The target was a DUF2622 domain-containing protein from Erwiniaceae: MADFTVRVELHDATSQDYENLHQVMTSSGFQRSIISTEGIRYNLPEAEYDFSSESLGLESVLDKAIALVNSITNNRSIFITQSKGRMWVGLKKSA

The starting binder was a nanobody of 113 residues: DVQLVESGGGLVQPGGSLRLSCAASESLSSINNLAWYRQGPGEQRELVAVITSSGSTVYADSVKGRFTISRDNAKNMVYLLMSNLRPEDTAVYYCNRNVRAPWGQGTQVTVSS

Here is the predicted structure of the unmutated complex.
Amino acid sequence: MADFTVRVELHDATSQDYENLHQVMTSSGFQRSIISTEGIRYNLPEAEYDFSSESLGLESVLDKAIALVNSITNNRSIFITQSKGRMWVGLKKSA
Amino acid sequence: DVQLVESGGGLVQPGGSLRLSCAASESLSSINNLAWYRQGPGEQRELVAVITSSGSTVYADSVKGRFTISRDNAKNMVYLLMSNLRPEDTAVYYCNRNVRAPWGQGTQVTVSS
Repeated sequence: MADFTVRVELHDATSQDYENLHQVMTSSGFQRSIISTEGIRYNLPEAEYDFSSESLGLESVLDKAIALVNSITNNRSIFITQSKGRMWVGLKKSA
Repeated sequence: DVQLVESGGGLVQPGGSLRLSCAASESLSSINNLAWYRQGPGEQRELVAVITSSGSTVYADSVKGRFTISRDNAKNMVYLLMSNLRPEDTAVYYCNRNVRAPWGQGTQVTVSS
């Protein structure tokens, strides 16, 4: 199981563009939240997503993200990291 | 500007299949992303599937394994093959390159016994 953190920035975007972004990303397995080792779900910062796969590598996950984000706009930046661990401060628990 | 016209919708029983077609007014070879979206009764429009110019595909989790998007650049066509249809797939289906481009009329798919 590999974990990936994806950050997306839309350029010249409206709040509706970001709402559309969140919907397309979550519909394809890019979650706006993350689960701690204790099983508690926390909300990630805006336009950050958690994605897990047993089979896809970094380039394949990036290609997936590019296709999804391009369904909103091509005027964007995408940054992806394959995570070896995740830690945080100040994230809120999901409702 | 490229105009995209959807067709192929209809009434089908649960478990059935349909193939939707999207005809482009211009060459698809200059268009990277092509996608199918759908809007069910009282729902917001949602992404169903994306296909890129290189042939890579991405599917919404709700349709993965049941729907197949394809493109034929020589015919200027995009297709959505829908299999094992369920009542929740009932929607107007739209073909578009992104959510900012003008929407076509769509094609109605109704899955009912």

The site lay mainly on two target helices, one bearing D17, V24 and S28 and the other K64, A67, L68, S71 and I72, together with adjoining loop residues such as T73. The nanobody met it with its three binding loops (CDR1 to CDR3) and part of its framework. Residues are numbered sequentially along each chain, not by an antibody scheme. All structures and binding changes were computed by a predictive model, and none was measured. Each mutant carried one new swap and was compared with the incumbent, the best design up to that point.

The first mutant was N32H, in CDR1, where the asparagine only grazed target N70. The predicted effect on binding was unfavorable, and the starting design stayed. The histidine mutant could not be placed on the target with confidence. So faint an original contact did not explain the loss.

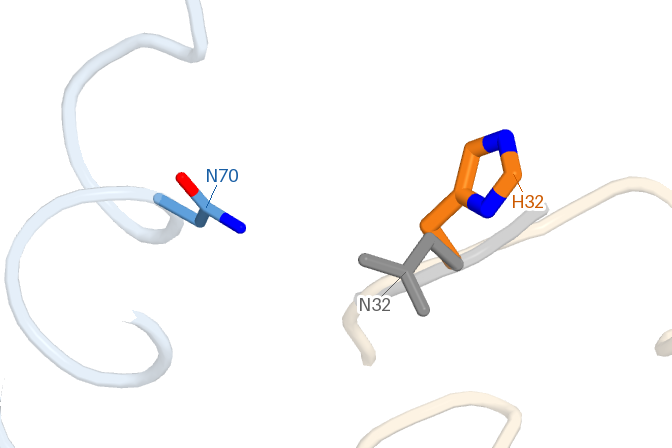
N32H beside target N70, with the old side chain gray, the new one orange and the target's residues blue. Only one of the repeated predictions is pictured each time, with dashes for its possible hydrogen bonds; the description keeps to bonds found in a majority of the models.

Next came N33Q, one position along. N33 made a hydrogen bond to the backbone of target A67 and lay against target N70. Relative to the incumbent, predicted binding improved, and the swap was carried forward. Q33 made the same contacts, so they alone did not account for the gain. Glutamine has the same amide on a chain one carbon longer, which may have reached the backbone with less strain.

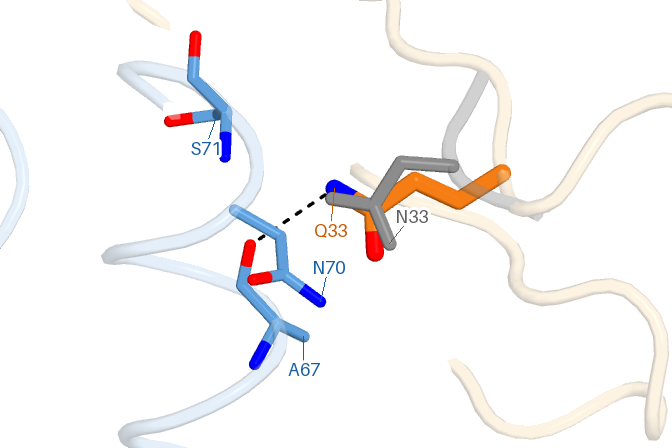
N33Q with target A67, N70 and S71.

V99L altered a CDR3 residue that formed a backbone-to-backbone hydrogen bond with target S71 and rested against target I72. In this binder, the swap sharply reduced predicted binding and was dropped. No reliable pose emerged. Valine is compact and favors an extended backbone, and the longer leucine may not have fitted where the two main chains came so close.

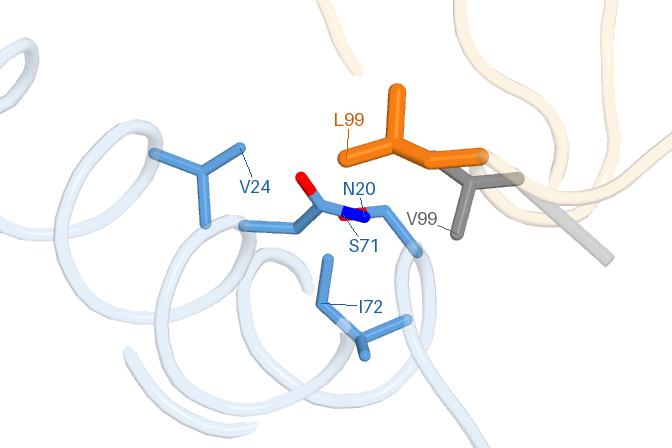
V99L with target N20, V24, S71 and I72.

R100Q changed the neighboring CDR3 arginine, which formed a salt bridge with target D17 and both hydrogen-bonded to and leaned on target T73. The model rated this mutant as probably looser than the incumbent, which stayed. Q100 kept both interactions with T73, but its neutral amide could not form the salt bridge. That pointed to the charge pair as a contributor in its own right.

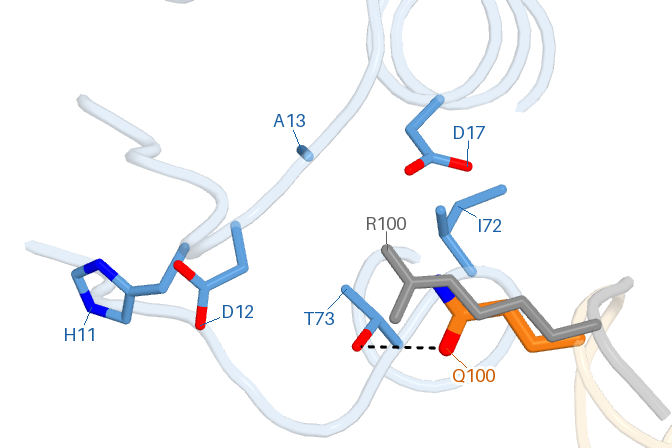
R100Q with target H11, D12, A13, D17, I72 and T73.

R100Y put an aromatic ring in place of the same link to target D17 and T73. The swap was predicted to weaken binding greatly and was discarded. The model found no convincing arrangement of the complex. Tyrosine lacks the positive charge and, unlike glutamine, also lacks a slender, flexible chain, which could explain the heavier penalty.

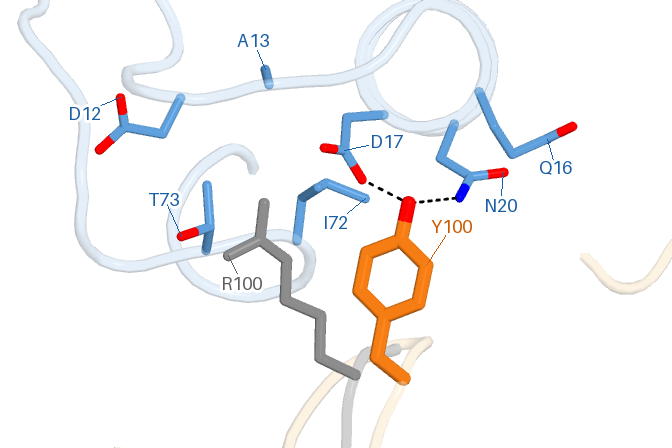
R100Y with target D12, A13, Q16, D17, N20, I72 and T73.

Y59D lay in CDR2, where the tyrosine used its backbone to hydrogen-bond with target S28. Of the incumbent and the mutant, neither was the better predicted binder, so Y59 remained. D59 kept the bond. A contact made by the main chain can often survive even a drastic change of side chain.

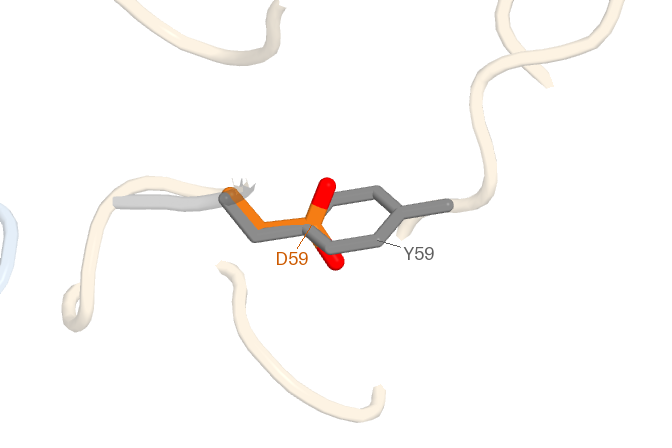
Y59D, with no target residue close enough to be drawn.

N98H replaced a CDR3 asparagine that sat against target S71. The computed effect was unfavorable for binding, and the swap was not kept. H98 still touched S71, but binder R100 lost both its hydrogen bond and its packing with target T73. The larger ring probably shifted the loop, so that the cost appeared two residues away.

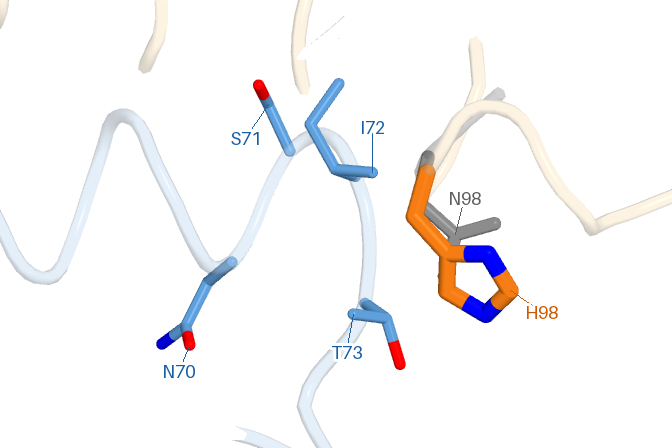
N98H with target N70, S71, I72 and T73.

V50I added one carbon to a CDR2 valine that, in the incumbent, only just reached target A67. Predicted binding improved, and I50 joined Q33 in the new incumbent. The isoleucine settled against both A67 and L68 of the target. It appeared to fill spare room over this nonpolar patch while keeping valine's branch next to the backbone.

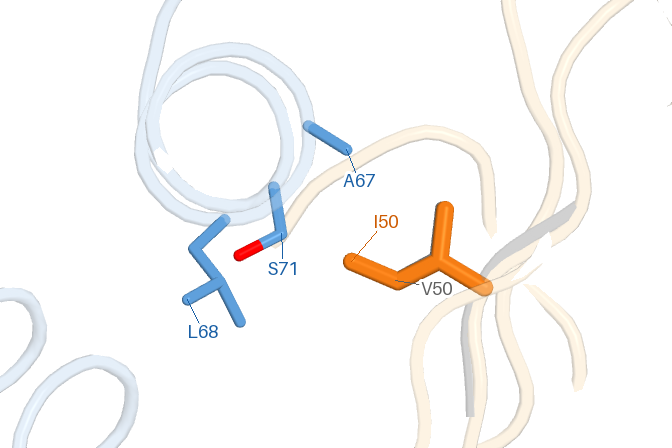
V50I with target A67, L68 and S71.

I50L then exchanged that isoleucine, with its contacts to target A67 and L68, for its isomer. The swap reduced modelled binding, and I50 stayed. L50 touched the same two residues, so the contacts offered no explanation. Leucine branches one carbon farther out, and it may have fitted the patch less snugly or suited the binder's own strand less well.

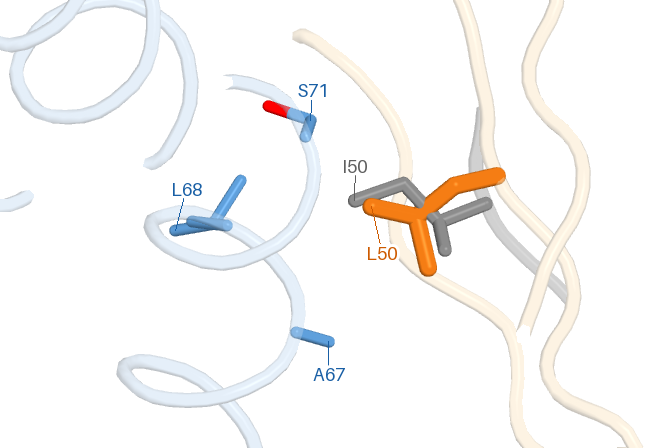
I50L with target A67, L68 and S71.

S56F placed a large ring at a CDR2 position whose serine had no lasting contact with the target. The mutant was predicted to be tighter and became the incumbent, now N33Q/V50I/S56F. F56 lay against target D63 and K64, and binder N98 regained a contact with target I72. Even charged residues have nonpolar carbons in their side chains, and covering these with the ring probably extended the interface.

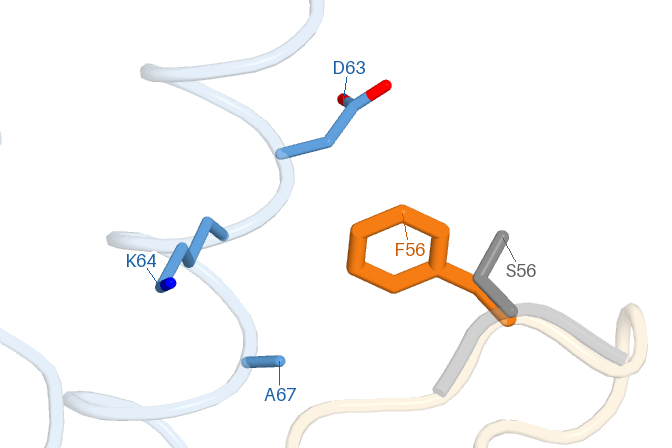
S56F with target D63, K64 and A67.

V58A trimmed a CDR2 valine that rested on target K64 and L68. The model indicated that this greatly weakened binding, and V58 was retained. The binder took up a different pose, in which A58 merely brushed target S71. The two lost methyl groups had probably helped to seat the nanobody on the helix.

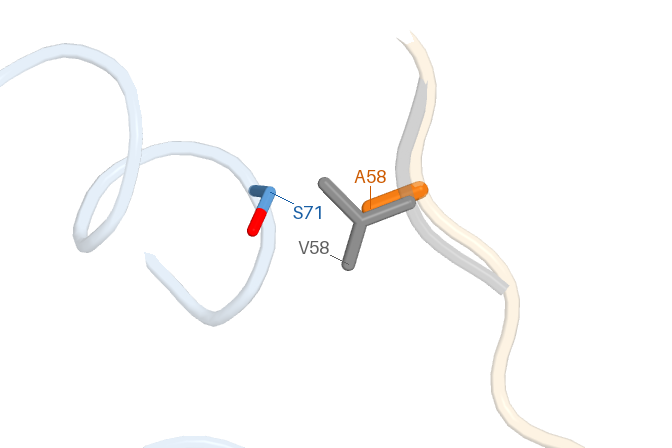
V58A with target S71, the old binder laid onto the new pose.

N32Y returned to the CDR1 asparagine, which by now skimmed target N70 and N74. Neither mutant nor incumbent came out ahead in predicted binding, so N32 stayed. Y32 made equally faint contacts, with target I66 and N70. Since this larger ring was tolerated, bulk alone was an unlikely reason for the earlier histidine result, although the two were tested in different backgrounds.

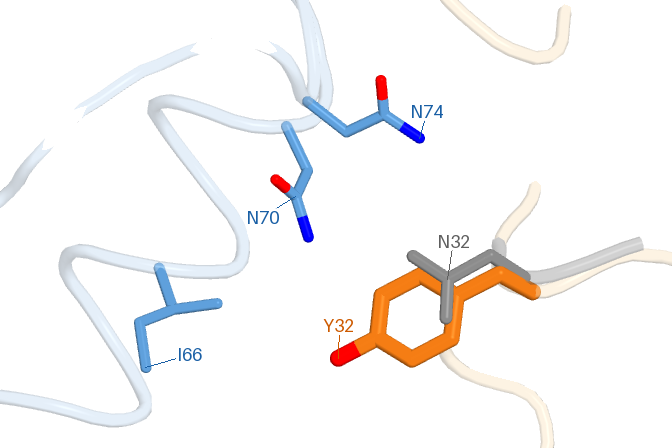
N32Y with target I66, N70 and N74.

R100Y was tried again, this time alongside I50 and F56, with the arginine still engaging target D17 and T73. The predicted effect was strongly unfavorable, and R100 stayed. The binder adopted another pose, with Y100 hydrogen-bonded to the backbone of target G29 and lying against target G29 and Q31. These new contacts evidently did not make up for the original arrangement.

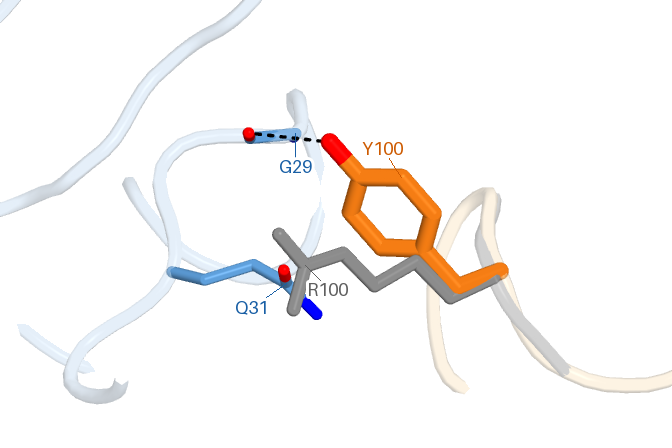
R100Y with target G29 and Q31, the old binder laid onto the new pose.

Y59M revisited the CDR2 residue whose backbone bonded to target S28. Predicted binding was essentially unchanged, and the incumbent stood. M59 kept only a slight touch on S28, while binder D61 gained packing against target S27. With tyrosine, aspartate and methionine all faring alike, this side chain seemed to matter little.

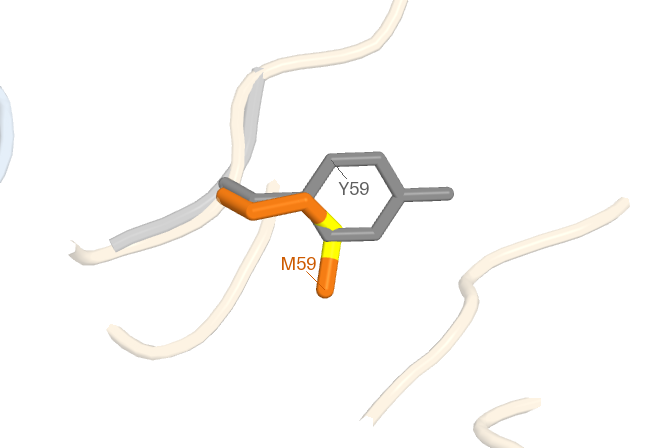
Y59M, with no target residue near enough to be drawn.

Q33W replaced the CDR1 glutamine that bonded to the backbone of target A67 and lay against target N70. The swap severely reduced computed binding and was rejected. The mutant yielded no trustworthy pose. The position had accepted two small, flexible amides, and a broad, rigid indole was probably unable to approach the helix in the same way.

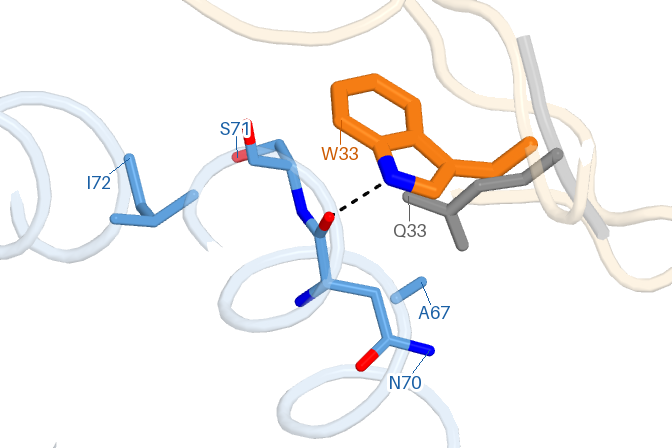
Q33W with target A67, N70, S71 and I72.

R100I set a branched hydrocarbon in place of the arginine that held target D17 and T73. The mutant was predicted to be far looser than the incumbent and was set aside. I100 lay against target Q31 instead, and binder N98 lost its contact with target I72. An isoleucine side chain can form neither a salt bridge nor a hydrogen bond, and the loop apparently lost its anchor.

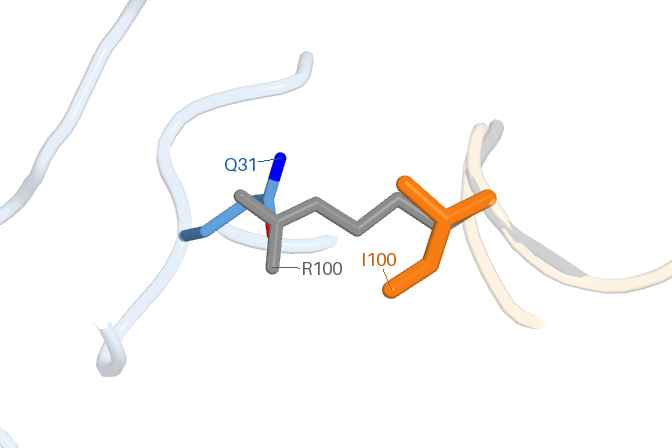
R100I with target Q31, the old binder laid onto the new pose.

S30G removed a CDR1 side chain that had no persistent contact with the target. The swap left predicted binding about the same and was not adopted. G30 likewise stayed clear of the target. Binder N98 lost its contact with target I72 here too, which suggested that this contact counted for little by itself.

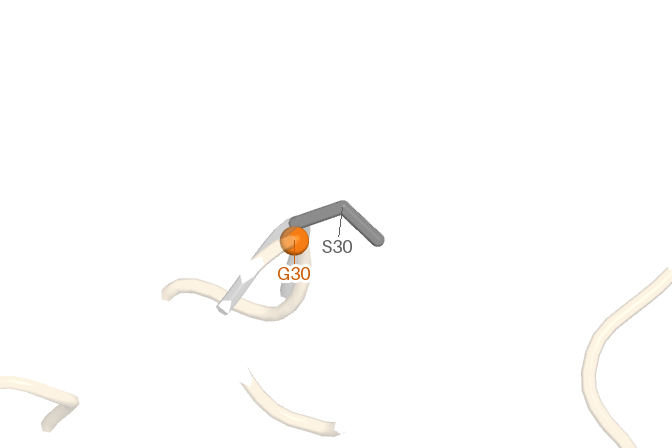
S30G, with no target residue close enough to be drawn.

The best design overall was N33Q/V50I/S56F. Its predicted binding was far better than that of the starting nanobody, although the modelled interface was only moderately confident.

Its sequence was: DVQLVESGGGLVQPGGSLRLSCAASESLSSINQLAWYRQGPGEQRELVAIITSSGFTVYADSVKGRFTISRDNAKNMVYLLMSNLRPEDTAVYYCNRNVRAPWGQGTQVTVSS

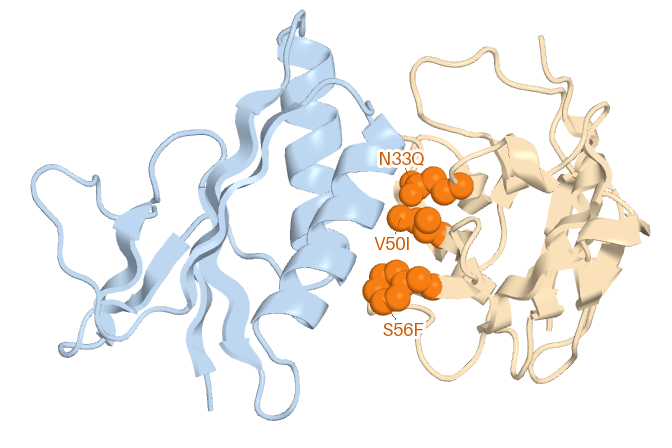
The final complex, with the target pale blue, the binder pale orange and the side chains that differ from the start as orange spheres.

Taken together, the predictions favored a binder that covered the target helix from D63 to L68 with well-fitted nonpolar side chains. These were isoleucine at position 50 over A67 and L68, phenylalanine at 56 over D63 and K64, and valine at 58 over K64 and L68. Farther along the site, they favored glutamine at 33 to reach the backbone of target A67, asparagine at 98 beside target S71, and a compact valine at 99, where the two backbones met. At 100 they favored arginine, which engaged both D17 and T73 of the target and outperformed every replacement tried. Binder Y37, R45, L47 and D61 supplied framework contacts but were never varied.

The predictions argued most strongly against tryptophan at 33, alanine at 58, leucine at 99, and tyrosine or isoleucine at 100. Histidine at 32 or 98, leucine at 50 and glutamine at 100 were also disfavored, while the swaps at 30 and 59 made little difference. In the model, this target rewarded added bulk where there was bare surface to cover, provided that the close backbone contacts and the salt bridge to its D17 were left intact.